# Reshaping a nanobody against an SCP2 domain

The target is an SCP2 sterol-binding domain-containing protein from an Actinomycetes bacterium.

Target sequence: MGGLNMPEFPTEDWFQAYVEAINASEEYAEFAATWEGDVVIQIDAEPDKGVTEDVHGLLDLWHGGCRGGGIVDEERAAAAEFAVRAPYSRWKDVIHGDLEPIKGLVQGKLRVRGDLPKILRYVKGTQELAYIAGQVDTTFPDES

Starting nanobody, numbered sequentially rather than by an antibody scheme: EVQLVESGGGLVQAGGSLRLSCVASGITVEDAFLAWYRQPPGNERDWVATIIPEFTFYADSVKGRFTVSRDNAKNTLYLQMNSLEPEDTATYYCWDLERKIWGQGTLVTVSS

Predicted complex (target, then binder):
């Protein structure tokens, strides 16, 4: 179903498409079957690339699925069990497959608030989430 | 108390090989989340490799030349370094990701 909706990263529409794609993945359902804990994707603004404000995208990840998600305010973001923070352009690298997410986590290029070892016990689930993000038909504000 | 003690550093010719050891106490290496870092003279520490259960990750600059392994009977993490180059000259450190503890480091010097 690629090309029906080409949401811009990192908009609300993009996060809704991402949540839908996560829930369609049988691989994620298997790899993350025991995962419990919501995760906020923190995207630092890069105004010269068209991202003028920080974005906090919530993913209510639970037992191999995502029970909901979308852009939230800082108060809700702070309540999440995990936050993974990076500039917009680094998240774009993850989506394009140019930054492998496990390497990003261990190098500190994707900065974690929360129990990093717990995330690293779900390597295949984490890798699948990045793969799924790359499968969303995405436009980027700094690309034509 | 958790301690990590590196050893095995020394002077080696370019193209040579060296194996570093990180002996752990206070943790079980088999289940630990451990990493190797290196600090070239006058520079910041650079990530080299990480080992977690079932997976190992390497920096691009060392991939194919360096191998991390565990000896659970000796509670020791190894870094096997092959095809050494002068730019591999650094003090090498073992790091526990969970407990955020460094070893004291072991110096590797690669001469041309």

All structures and binding changes here are computational predictions, not experimental observations.

## The CDR loops and the target's helices

Q: What do F57W and L97F do to the starting nanobody?

A: Its Phe57, in CDR2, rests against the target's Ile102, while Leu97, in CDR3, only grazes the target's Val106 and Leu120. The variant ranks worse. The model cannot place it reliably, and although both swaps add bulk, neither can be singled out as the cause.

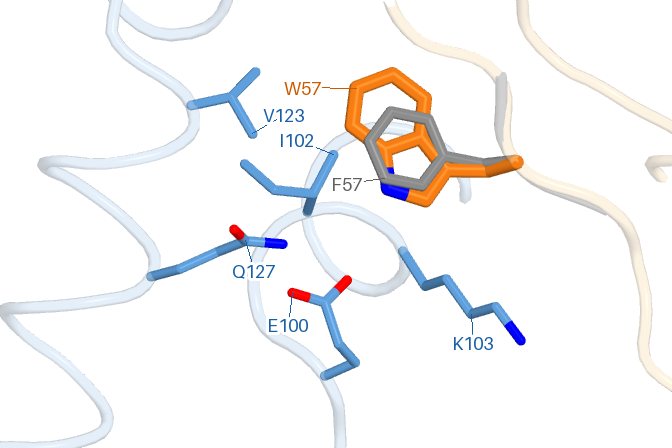
F57W laid onto the earlier pose near Ile102 and Val123, with the old side chain gray, the new one orange and target residues blue. Throughout, dashed lines are the polar contacts of just the one model drawn; only those that persist from model to model count as bonds in the text.

Q: What about F33G with T50G?

A: Phe33, in CDR1, lies against the target's Pro117, Leu120 and Arg121, and Thr50, in CDR2, meets its Val106. Predicted binding is weaker, and the pose becomes uncertain. Glycine has no side chain, so the pair probably removes useful packing and loosens the backbone.

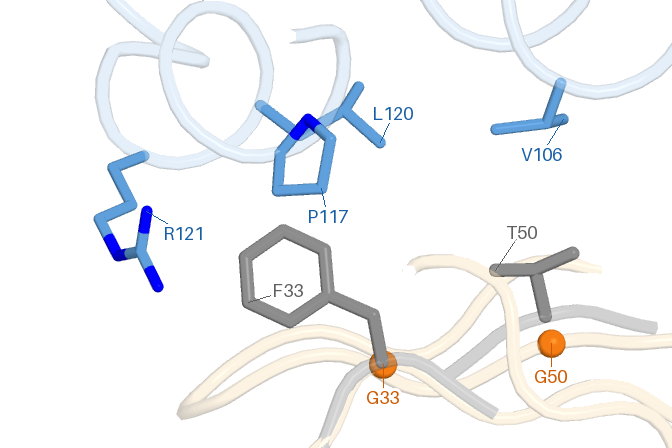
F33G and T50G laid onto the earlier pose, with target Val106, Pro117, Leu120 and Arg121.

Q: How do F55M and L97N fare?

A: Phe55, in CDR2, covers the target's Val123 and Lys124, and Leu97 brushes its Val106 and Leu120. This round is a predicted loss, with no dependable pose. Trading a rigid ring for a flexible chain could be costly, as could placing a polar amide beside hydrophobic residues.

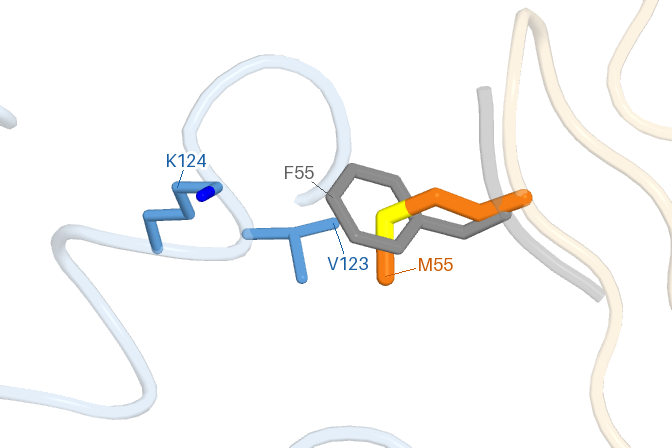
F55M laid onto the earlier pose, with target Val123 and Lys124.

Q: What happens with F33M and Y58E?

A: Phe33 sits on the target's Pro117, Leu120 and Arg121, while Tyr58, in CDR2, makes a backbone hydrogen bond to its Lys103. The pair ranks far better and becomes the best design so far. Met33 and Glu58 keep those contacts, and the binder's Phe57 now also reaches the target's Val123. Methionine may settle more easily on the helix, and glutamate may suit the positive charge near Lys103, but their contributions cannot be separated.

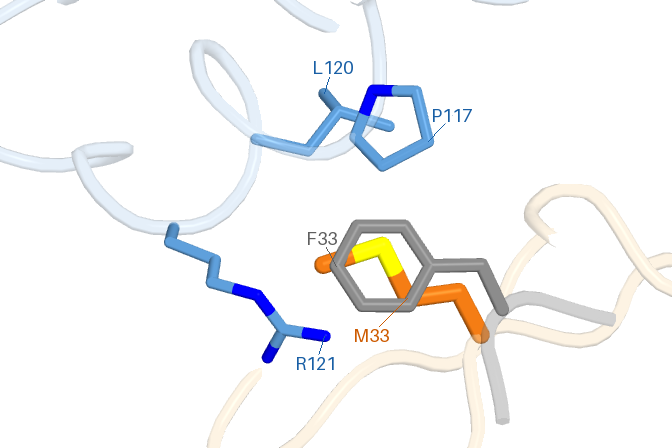
F33M, with target Pro117, Leu120 and Arg121.

## CDR2 and CDR3 around the target's Val123 and Leu120

Q: With Met33 and Glu58 in place, what do F55I and L97V do?

A: Phe55 lies over the target's Val123 and Lys124, and Leu97 now skims its Pro117 and Leu120. Predicted binding is far weaker, and no convincing pose emerges. Both replacements are hydrophobic but smaller, so they may cover too little of the target.

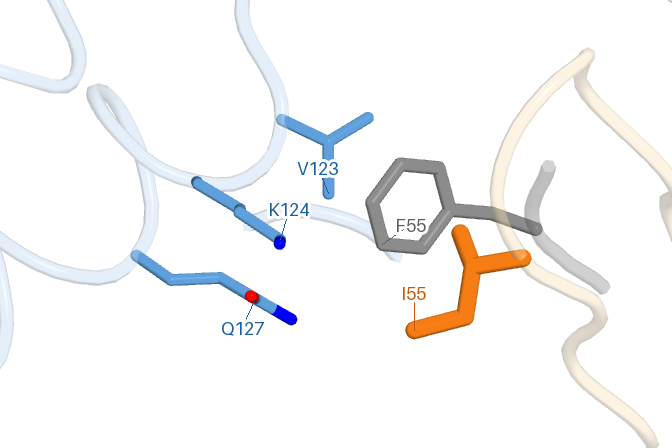
F55I, with target Val123, Lys124 and Gln127.

Q: What if F55I is paired with F57Y?

A: Phe55 contacts the target's Val123 and Lys124, and Phe57 its Ile102 and Val123. This combination ranks worse. Tyr57 hydrogen-bonds to the target's Glu100 and leans on Ile102 and Lys103, leaving Val123, while Ile55 holds Val123 but loses Lys124. Elsewhere, the binder's Thr50 settles on Val106, but its Tyr37 loses a hydrogen bond to that residue's backbone and its Ile52 leaves the target's Leu120. The losses plausibly outweigh the new contacts.

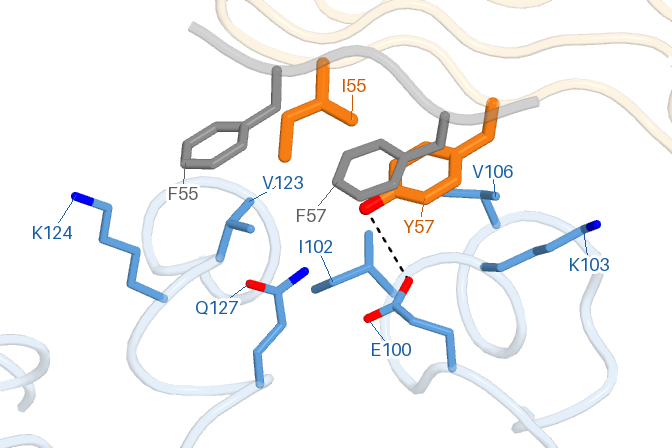
F57Y and F55I, with target residues including Glu100, Ile102, Lys103, Val123 and Lys124.

Q: How does the design respond to D31E and L97F?

A: Asp31, in CDR1, has no lasting contact with the target, and Leu97 only skims its Pro117 and Leu120. Together the swaps are predicted to boost binding, and both are carried forward. Phe97 nestles against the target's Val106, Leu116 and Leu120, and the binder's Ile52 gains Val123. Glu31 still has no stable partner. A ring filling out the hydrophobic patch is a plausible explanation, though this round does not isolate it.

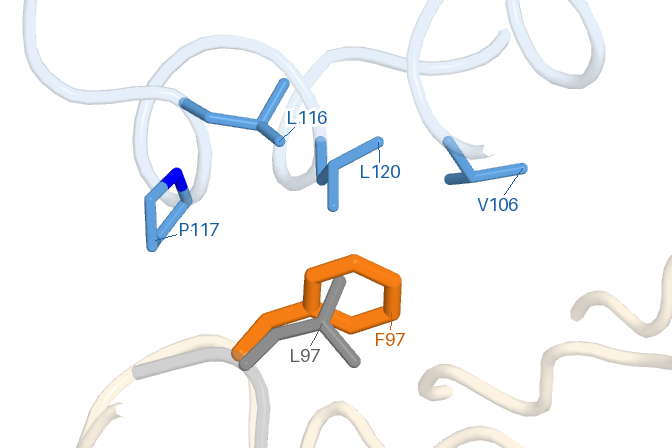
L97F, with target Val106, Leu116, Pro117 and Leu120.

Q: What comes of M33F with F55Y?

A: Met33 rests on the target's Pro117, Leu120 and Arg121, and Phe55 on its Val123 and Lys124. The result is a large predicted loss, without a trustworthy pose. The restored ring at 33 may fit less well, or the added hydroxyl at 55 may be hard to accommodate.

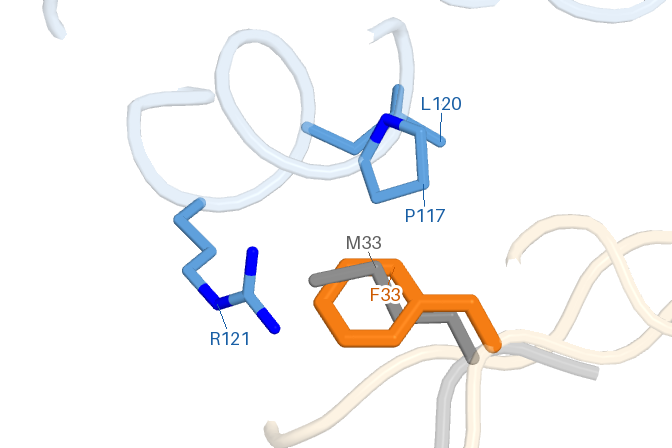
M33F, with target Pro117, Leu120 and Arg121.

Q: What is the effect of adding hydroxyls through F57Y and F97Y?

A: Phe57 touches the target's Ile102, and Phe97 its Val106, Leu116 and Leu120. Predicted binding is essentially unchanged, so the best design so far stands. Both tyrosines keep those contacts, and Tyr57 adds the target's Lys103. The binder's Thr50 closes on Val106 and its Lys63 escapes the like charge of Lys103, but Tyr37 loses its hydrogen bond. These changes may cancel out.

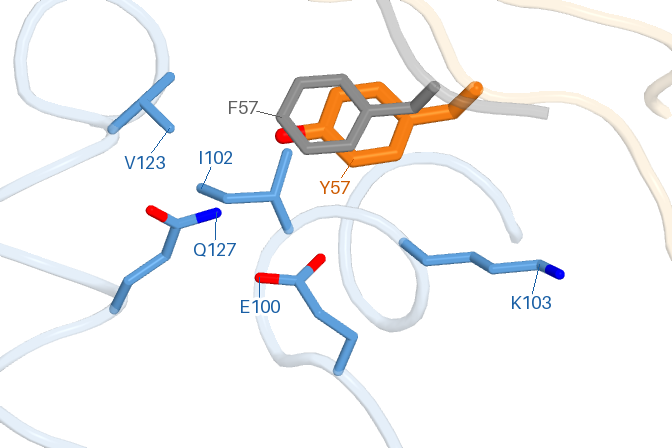
F57Y, with target residues including Glu100, Ile102 and Lys103.

## CDR1 and CDR2 across the helical surface

Q: Where do M33T and T50Y lead?

A: Met33 meets the target's Pro117, Leu120 and Arg121, while Thr50 just reaches its Val106. The variant ranks far worse, and its placement is unclear. Threonine may be too small and polar for the surface facing 33, or tyrosine too large for the space at 50.

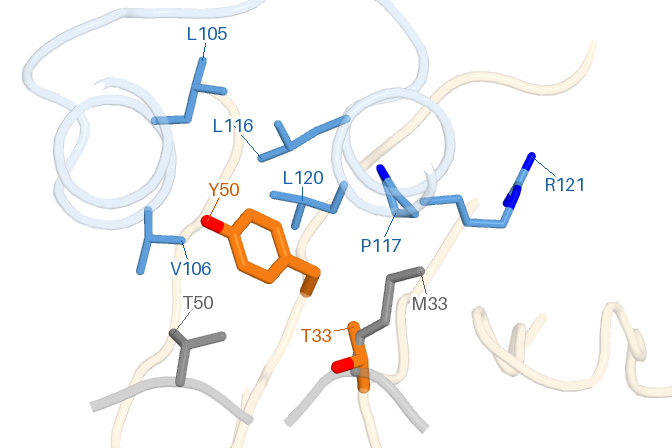
M33T and T50Y, with target residues including Val106, Pro117, Leu120 and Arg121.

Q: What does F57W do on its own?

A: Phe57 sits against the target's Ile102. The swap is predicted to diminish binding. Yet Trp57 keeps Ile102, adds the target's Lys103 and Val123, and hydrogen-bonds to Glu100, while the binder's Ile52 loses Val123. The contacts do not readily explain the drop, though the larger ring might disturb neighboring packing.

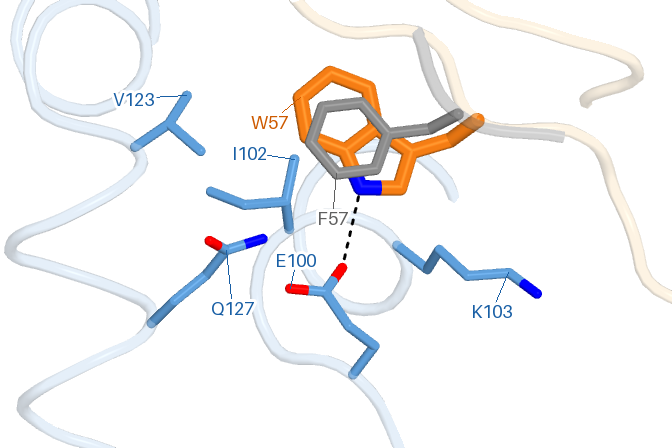
F57W, with target residues including Glu100, Ile102, Lys103 and Val123.

Q: And F55Y together with F97A?

A: Phe55 covers the target's Val123 and Lys124, and Phe97 its Val106, Leu116 and Leu120. Predicted binding is much weaker, with no clear docking position. Alanine probably leaves the hydrophobic patch uncovered, but Tyr55, also part of an earlier large loss, may contribute.

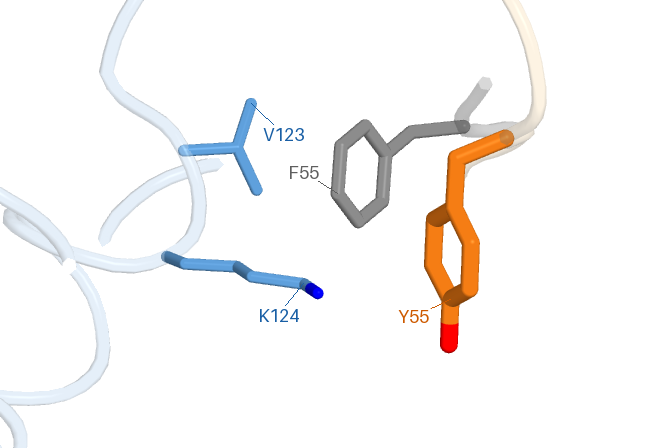
F55Y laid onto the earlier pose, with target Val123 and Lys124.

Q: What does a positive charge do in F55R?

A: Phe55 presses against the target's Val123 and the side chain of Lys124. This single swap ranks far worse. Arg55 hydrogen-bonds to the target's Gln127 but gives up that packing. An exposed hydrogen bond is probably poor compensation for the ring, and the charge may be unwelcome near Lys124.

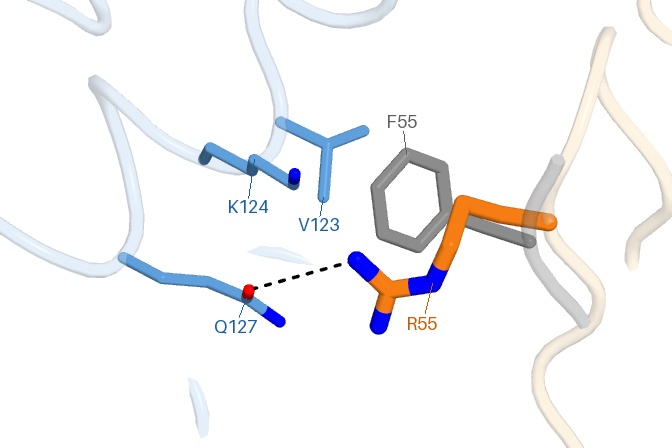
F55R, with target Val123, Lys124 and Gln127.

## Around the target's Leu120

Q: How does M33I compare?

A: Met33 lies on the target's Pro117, Leu120 and Arg121. The swap brings a predicted gain and joins the best design so far. Ile33 touches the same residues, and the binder's Glu31 now forms a backbone hydrogen bond with Arg121. A compact, less flexible hydrophobic side chain may seat CDR1 more snugly against the helix.

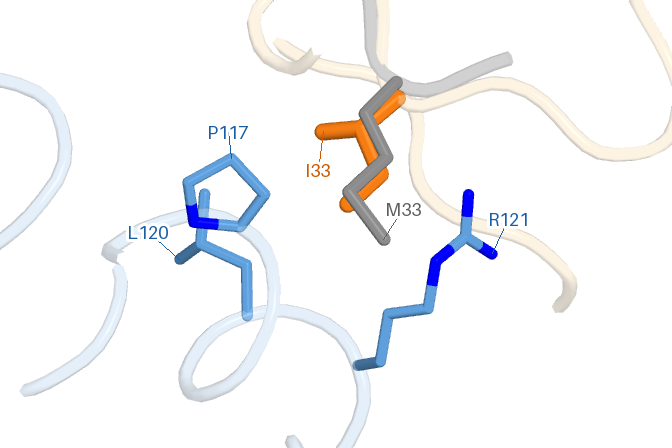
M33I, with target Pro117, Leu120 and Arg121.

Q: What follows from T50I and F97Y?

A: Thr50 grazes the target's Val106, and Phe97 rests on its Val106, Leu116 and Leu120. The variant ranks about level and is not adopted. Ile50 only brushes Val106 and Leu120, Tyr97 keeps the leucines but loses Val106, and the binder's Tyr37 drops its hydrogen bond. Both positions seem to tolerate these changes, with no evident benefit.

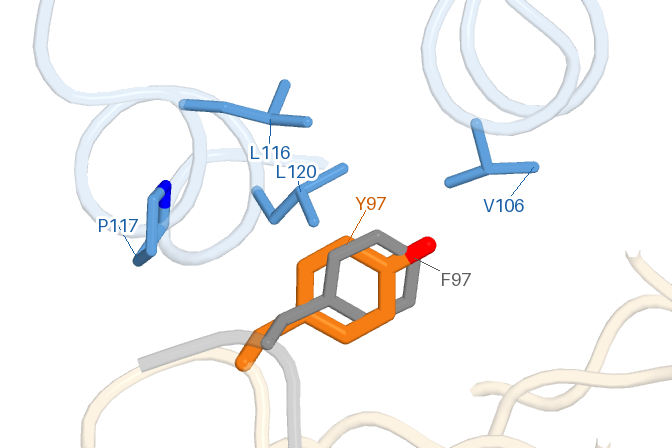
F97Y, with target Val106, Leu116, Pro117 and Leu120.

## What this target wants from a binder

The best design overall carries D31E, F33I, Y58E and L97F. It ranks far better than the start, and its interface is confidently predicted.

Final sequence: EVQLVESGGGLVQAGGSLRLSCVASGITVEEAILAWYRQPPGNERDWVATIIPEFTFEADSVKGRFTVSRDNAKNTLYLQMNSLEPEDTATYYCWDFERKIWGQGTLVTVSS

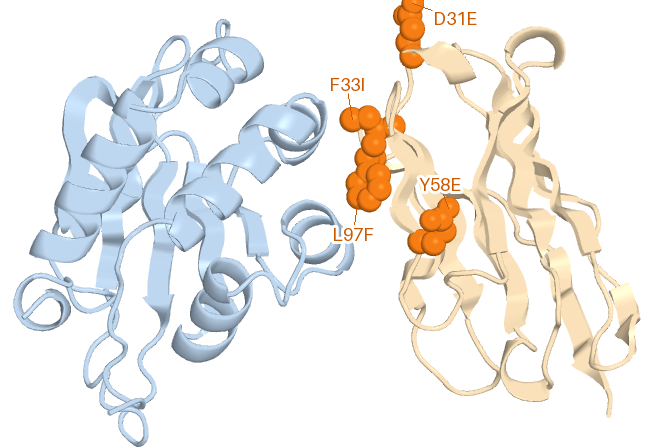
The final complex, with the target pale blue, the binder pale orange and side chains that differ from the start as orange spheres.

The predictions favor closely fitted hydrophobic side chains on the target's helices. At binder position 33, facing Pro117, Leu120 and Arg121, isoleucine outranks methionine. At 97, an aromatic ring suits the target's patch of Val106, Leu116 and Leu120, and tyrosine appears tolerated alongside other swaps. Phenylalanine is preferred at 55, over the target's Val123 and Lys124, where every variant with a replacement ranks worse, though only arginine is tested alone. Phe57 suffices against the target's Ile102.

The binder's Ile52 adds packing on Leu120 and Val123, while framework Trp47 covers the target's Lys103, Val106 and Gln107, and Tyr37 hydrogen-bonds to the Val106 backbone. Acidic binder residues meet the target's basic ones: Asp60 and Glu98 form salt bridges with Lys103 and Arg121 respectively, and Glu58 and Glu31 make backbone hydrogen bonds to the same partners.

The predictions argue against arginine at 55 and tryptophan at 57, even though each adds a hydrogen bond. Less firmly, since these come from paired swaps, they disfavor small or polar non-aromatic residues at 33 and 97, and glycine or tyrosine at 50.